The target is a RimJ/RimL family protein N-acetyltransferase from Cytophagia.

Target sequence: MLETTRLELVPLTHEQMVLYKNNPQGLAEDLGIKYEPRQNDPSVAQDLEEAIGFWIMNTDVYRSSFKWYTNWEIIVKDKNVAIGGIGFTGPPNEEGKSMVGYGLDIRYHGQGYATEALQAMVAWGFSHESLKAITADTPLMNIPSHRVLEKNNFEEVNRDESLIHWQLIK

Starting minibinder: SFAANLTEKERREIIRELRELLFRRFFFFFNGSYLGNDDDGDALRESFFKQKKKLYSKIEELAETDPEAKALWNMLQ

Backbone model:
Amino acid sequence: MLETTRLELVPLTHEQMVLYKNNPQGLAEDLGIKYEPRQNDPSVAQDLEEAIGFWIMNTDVYRSSFKWYTNWEIIVKDKNVAIGGIGFTGPPNEEGKSMVGYGLDIRYHGQGYATEALQAMVAWGFSHESLKAITADTPLMNIPSHRVLEKNNFEEVNRDESLIHWQLIK
Amino acid sequence: SFAANLTEKERREIIRELRELLFRRFFFFFNGSYLGNDDDGDALRESFFKQKKKLYSKIEELAETDPEAKALWNMLQ
């Protein structure tokens, strides 16, 4: 678990990732927080199910390093609710790189929470000697996400027709 | 075959690309506000569909000879 001024970042264990998929109210109870349901766009439900299944598999396979393979719930301490998630794609690769991703419920945008969460994750990631750089991808149209990365000193490396590719070197 | 002609580094790169695609979809779609129901959101969904189709074809073929690719392919079914 990581703590910031306003947030707790909780890396979900394999068992908690199973609850995340199958019993999100039970996950909230296990974490000691209030349950706020989120709605997913039905048009991407299969893709989301596949992604969650991937995290469930990896947190079981890599139990000793699960913090690199899971969703970290972003909890606002004074509201006692989870507002989104953040995490890495895995431990550093052969080049010492790992990708970070994050998302917040729209109700909690524009309050600096994503910037604060990313700052803590960057610090946690770089506390590991093997991590030399952090990468991130953002949709071209997601201007708030560009600002979050810029405030954390990420620099654009290149872009394609749909994404900007970012890097922060240690 | 396609898979038989790849180095170990190239196989790991394809698997890494699939991991990153699934990873991005988890965070982008977890909060649907980024994808919207407008033209920008539609373009992003179309881009992900194209990338998914390309990577699933590569992983399916790798699954014939690579145990990690086979495990991933079976999970996606």
């Amino acid at each position: 678990m990581l703590e910031t001024t306003r947030l707790e970042l909780v890396p979900l264990t394999h068992e908690q990732m199973v609850l995340y998929k199958n019993n999100p109210q039970g996950l909230a109870e296990d974490l000691g927080i209030k349950y706020e349901p989120r709605q997913n766009d039905p048009s991407v439900a299969q893709d989301l199910e596949e992604a969650i299944g991937f995290w469930i598999m990896n947190t079981d396979v890599y139990r000793s390093s699960f913090k690199w393979y899971t969703n970290w719930e972003i909890i606002v301490k004074d509201k006692n609710v989870a507002i989104g998630g953040i995490g890495f794609t895995g431990p550093p690769n052969e080049e010492g790189k790992s990708m970070v991703g994050y998302g917040l419920d729209i109700r909690y945008h524009g309050q600096g929470y994503a910037t604060e969460a990313l700052q803590a994750m960057v610090a946690w990631g770089f506390s590991h000697e093997s991590l030399k750089a952090i990468t991130a991808d953002t949709p071209l149209m997601n201007i708030p996400s560009h600002r979050v990365l810029e405030k954390n000193n990420f620099e654009e490396v290149n872009r394609d027709e749909s994404l900007i590719h970012w890097q922060l070197i240690k | 075959s396609f898979a038989a002609n790849l180095t170990e580094k190239e196989r790991r790169e394809i698997i890494r690309e699939l991991r990153e695609l699934l990873f991005r979809r988890f965070f982008f779609f977890f909060n649907g506000s980024y994808l919207g129901n407008d033209d920008d959101g539609d373009a992003l969904r179309e881009s992900f569909f194209k990338q998914k189709k390309k990577l699933y074809s590569k992983i399916e073929e790798l699954a014939e000879t690579d145990p990690e690719a086979k495990a991933l392919w079976n999970m996606l079914q």

All structures and binding effects here come from computation, not from experiment.

## Mutant 1: S47R

Binder S47, on helix 2, hydrogen-bonds to target S162. The predicted verdict on S47R is essentially unchanged binding, so the starting design stays. Arginine keeps that bond, forms a salt bridge with target D160 and leans on target L163. The cost of ordering a long, flexible side chain may cancel those gains.

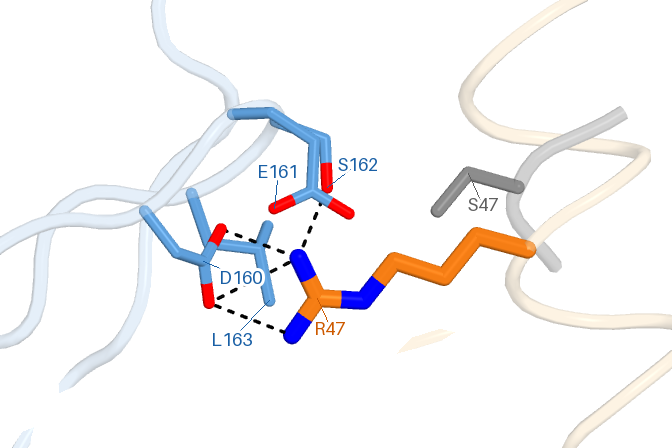
S47R beside target D160, S162 and L163, with the old side chain gray, the new one orange and target residues blue. These views use one predicted model apiece and draw its polar contacts as dashes; the text follows the consensus of the predictions, so the two can differ.

## Mutant 2: F28H

On helix 1, binder F28 rests against target T138, P139 and L163. With F28H, predicted affinity slips, and the mutation is dropped. Histidine still meets P139 and hydrogen-bonds to the backbone of target D137, but gives up T138 and L163. This largely nonpolar patch probably prefers the more hydrophobic ring.

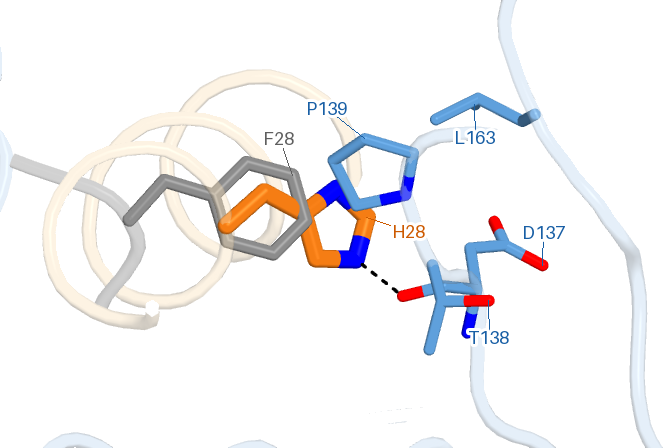
F28H with target D137, T138, P139 and L163.

## Mutant 3: L44W

Binder L44 reaches target P139 from helix 2. Modeling suggests that the binder loses affinity upon L44W, so leucine stays. The mutant cannot be placed reliably, though tryptophan may simply be too bulky here.

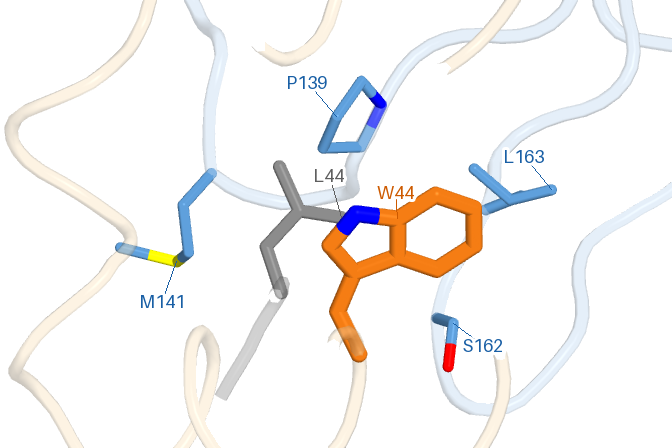
L44W near target P139, M141, S162 and L163.

## Mutant 4: E20G, F26Y and D40S

On binder helix 1, E20 touches target M99, and F26 sits among target Y20, A51, I52, W55 and N71. Binder D40, on helix 2, touches target M141. The computed effect of E20G, F26Y and D40S together is strongly unfavorable, and none is kept. No dependable pose emerges. Glycine could destabilize the helix, and the tyrosine hydroxyl could be costly to bury, but the three effects cannot be separated.

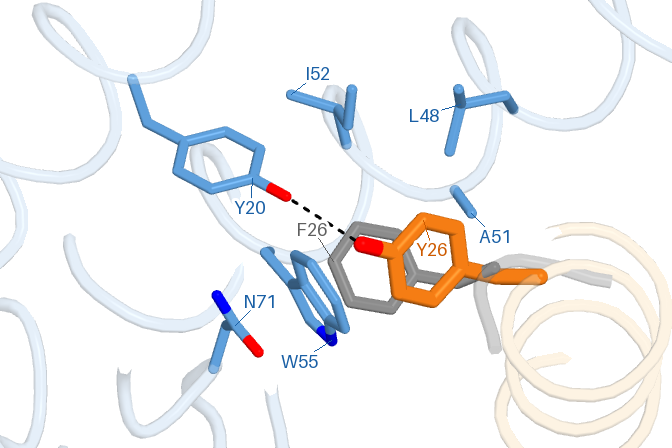
F26Y among target Y20, L48, A51, I52, W55 and N71.

## Mutant 5: F23H

Binder F23, on helix 1, lies against target W55 and the target's strand residues G87, F88, T89, M99, V100 and G101. F23H improves predicted affinity, and this mutant becomes the best design so far. Histidine keeps T89, M99, V100 and G101, lets go of W55 and F88, and hydrogen-bonds to the G87 backbone. A somewhat smaller side chain may fit these strands better, with the hydrogen bond offsetting the burial of a polar ring.

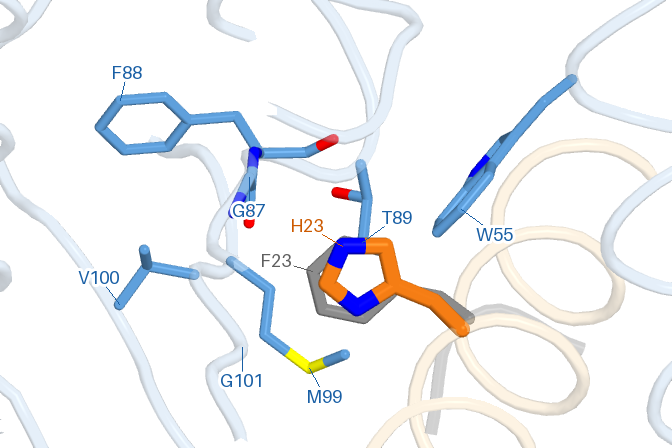
F23H with target W55, G87 to T89 and M99 to G101.

## Mutant 6: F26S, K52L and L72A

Binder F26 now contacts target Y20, L48, A51, I52 and W55. Binder K52, on helix 2, forms salt bridges with target D47 and E50, while L72, on binder helix 3, touches target F54. The binder bearing F26S, K52L and L72A is predicted to engage the target far less tightly than the best design so far, and is discarded. Its pose is uncertain. Lost hydrophobic bulk and lost charge pairing could both contribute.

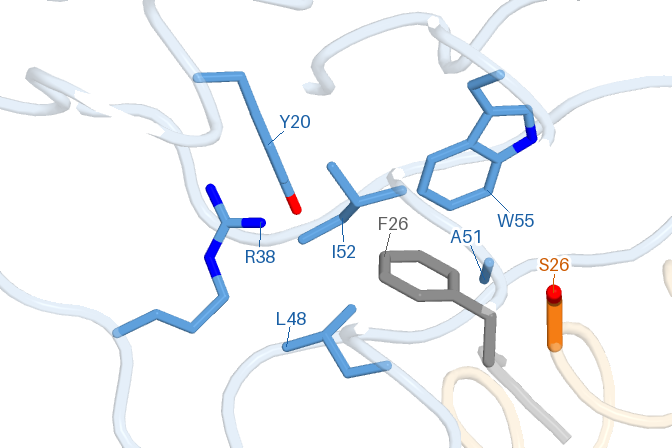
F26S with target Y20, R38, L48, A51, I52 and W55.

## Mutant 7: F26V

Here binder F26 changes alone, in the same pocket between target Y20 and the helix carrying target W55. The modeled verdict on F26V is reduced binding, so phenylalanine remains. Valine touches target L48, A51 and W55 but no longer reaches Y20 or I52. Hydrophobicity alone seems insufficient, and the pocket probably needs filling.

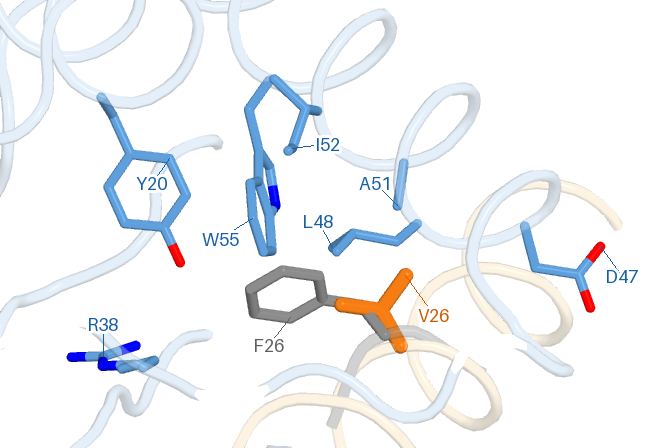
F26V amid target Y20, L48, A51, I52 and W55.

## Mutant 8: R16K

Binder R16, on helix 1, only grazes target N93. When R16K is made, predicted affinity falls sharply, and arginine is retained. The mutant has no trustworthy pose, and the contacts do not explain so large a loss from a mutation that preserves charge.

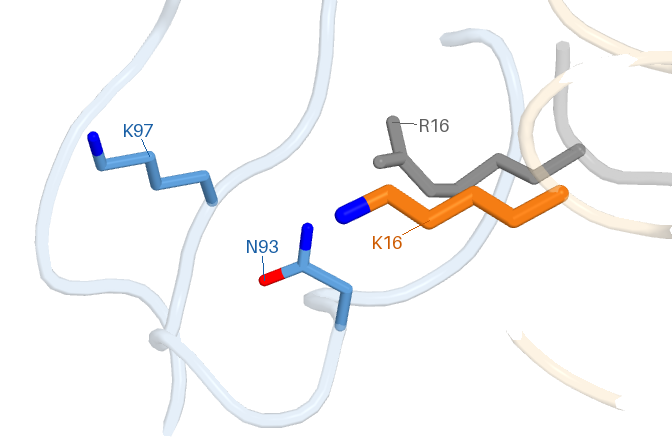
R16K laid onto the earlier design's pose, near target N93 and K97.

## Mutant 9: N31S

Binder N31, in the loop after helix 1, lies against target G103 and L104. Modeling suggests that the binder retains about the same affinity upon N31S, which is not carried forward. Serine merely brushes target L104 and I106, while binder F26 regains target N71. In this design, the asparagine's packing appears to matter little.

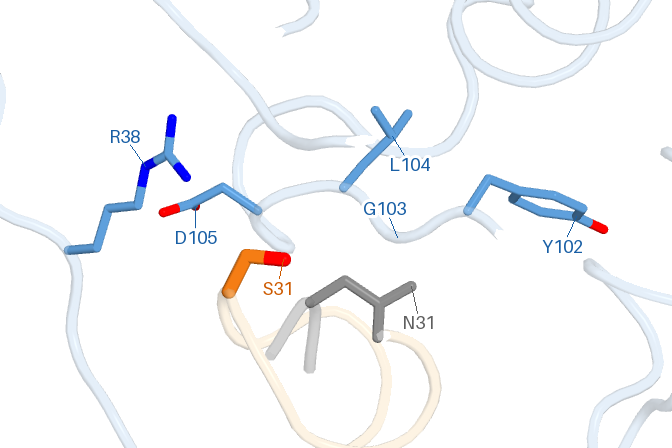
N31S beside target R38 and Y102 to D105.

## Mutant 10: F30G

In the same loop, binder F30 contacts target R38 and G84. The computed effect of F30G on binding is favorable, and it joins F23H in the best design so far. Glycine makes only glancing contact with target N40 and L48. Elsewhere, binder R19 gains a hydrogen bond to target N58, binder H23 meets target W55, and binder R25 pairs with target E50, although binder E20 and L22 lose some packing. Removing the ring and loosening the loop may let helix 1 settle differently.

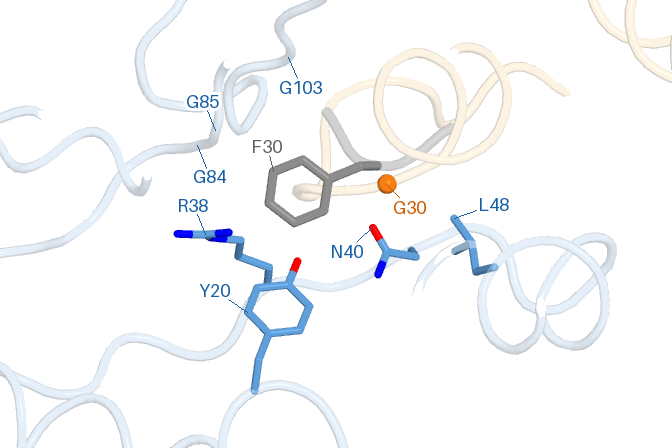
F30G with target Y20, R38, N40, L48 and G84.

## Mutant 11: Y56F

Binder Y56, on helix 2, hydrogen-bonds to target E50. Y56F weakens predicted affinity and is left behind. Phenylalanine makes no lasting contact with the target, and a new salt bridge between binder R12 and target E94 does not compensate. Since only the hydroxyl is removed, its bond to E50 probably matters.

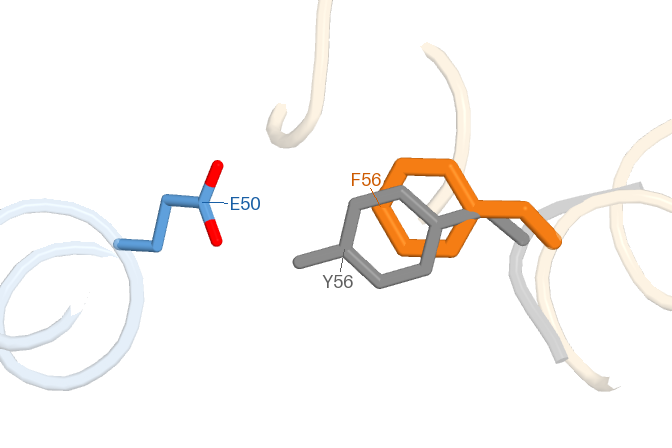
Y56F next to target E50.

## Mutant 12: L76F

Binder L76, on helix 3, also touches target E50. The binder bearing L76F is expected to hold the target less tightly than the best design so far, so leucine stays. The ring still meets E50, but binder R19 loses its bond to target N58 and picks up target T89. The extra bulk may shift how the binder sits.

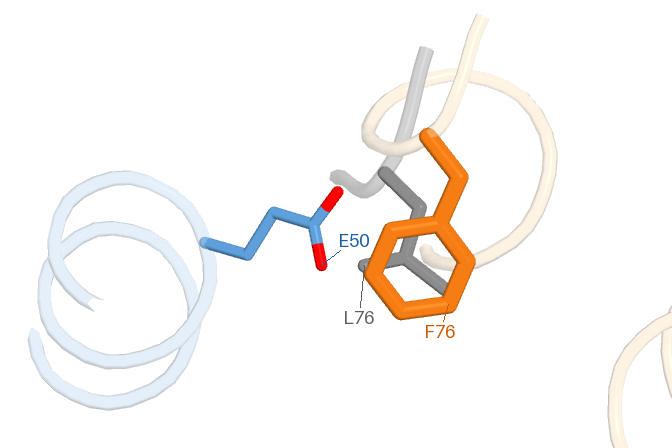
L76F alongside target E50.

## Mutant 13: H23M, D40E and A71L

Binder H23 contacts target W55, T89, M99, V100 and G101 and bonds to the backbone of target G87. Binder D40 touches target M141, and A71, on binder helix 3, scarcely reaches target M57. The predicted verdict on H23M, D40E and A71L is improved binding, and all three are carried forward with F30G.

Methionine gives up target G87 and G101 but adds target F88, so the backbone bond is dispensable in this combination. Binder E40 stays on target M141, and binder L71 reaches target V61. A flexible fit at position 23 or extra hydrophobic contact at 71 could be responsible, but no mutant isolates any of the three.

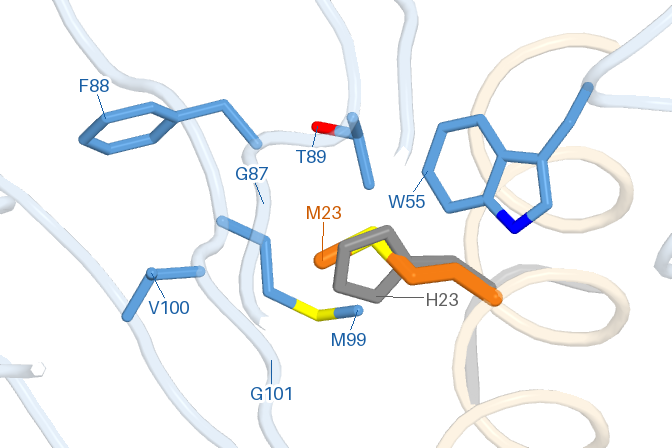
H23M against target W55, G87 to T89 and M99 to G101.

## Mutant 14: F26M

In the best design so far, binder F26 is surrounded by target Y20, A51, I52, W55 and N71. With F26M, computed affinity drops steeply, and the mutation is rejected. Methionine holds Y20, I52 and W55 but loses A51 and N71, and binder R19 again loses its bond to target N58. A flexible chain apparently cannot replace the broad, flat ring.

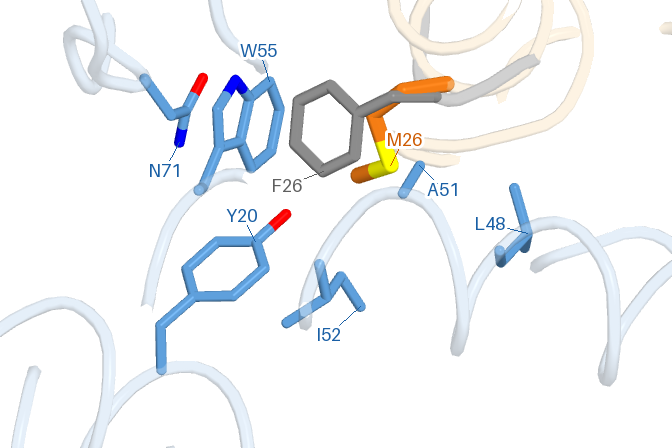
F26M among target Y20, L48, A51, I52, W55 and N71.

## Mutant 15: S33M, G36P and Y56F

In the binder's loop, S33 skims target L104, D105 and I106, and G36 lightly touches target D41. Binder Y56 lies against target E50 and hydrogen-bonds to it. Modeling suggests that the binder loses a great deal of affinity upon S33M, G36P and Y56F, so none is adopted.

Methionine reaches target H109, proline finds no consistent partner, and phenylalanine hardly meets target E50. The backbone hydrogen bond between binder G32 and target I106 also disappears, as does the bond from binder R19 to target N58. Y56F is unfavorable alone and probably contributes, while proline may distort the loop.

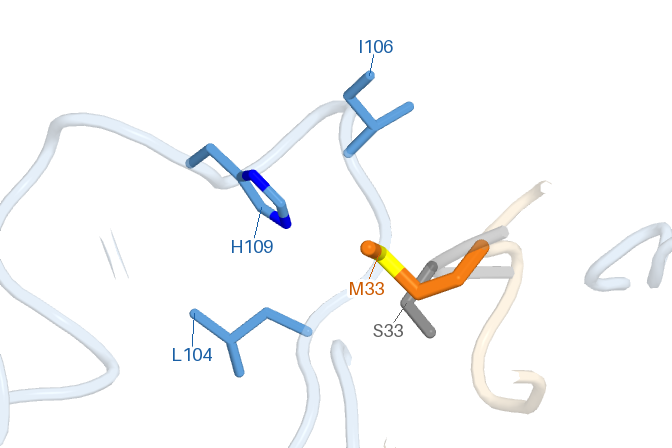
S33M near target L104, I106 and H109.

## The final design

The best design overall is mutant 13, which differs from the start by F23M, F30G, D40E and A71L. It is predicted to bind far better than the starting design, and its interface is modeled with confidence.

Final sequence: SFAANLTEKERREIIRELRELLMRRFFFFGNGSYLGNDDEGDALRESFFKQKKKLYSKIEELAETDPEAKLLWNMLQ

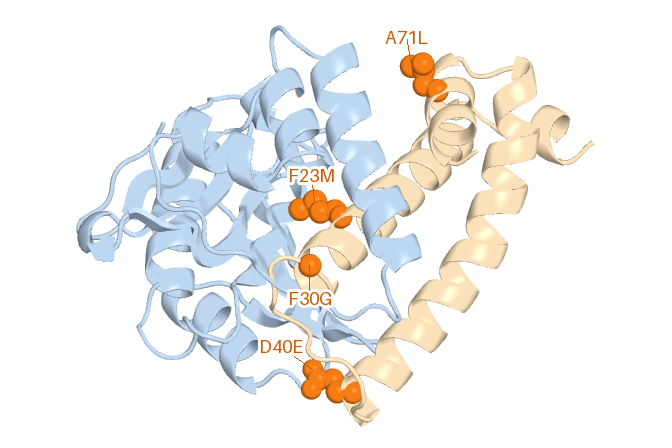
The whole final complex, with the target pale blue, the binder pale orange and side chains that differ from the start as orange spheres.

## What this target wants

The predictions favor a hydrophobic face on binder helix 1. Phenylalanine suits position 26, against target Y20, A51, I52 and W55, and position 28, against target P139 and L163. Binder F27 lies on the target's strands but is untested. At position 23, a side chain slimmer than phenylalanine appears preferable: histidine helps alone, and methionine belongs to the best combination.

Around this core, the models pair binder R24 with target D137, binder R25 with target D47 and E50, and binder K52 with target E50. They favor tyrosine at binder position 56, glycine at 30, leucine at 44 and 76, and, for unclear reasons, arginine at 16. Binder E40 and L71 are supported only in combination with M23.

The predictions argue against replacing the binder's ring at 26, making 28 polar, removing the hydroxyl at 56, or putting bulky aromatics at 44 or 76. Added contacts, as with S47R, do not by themselves guarantee tighter predicted binding.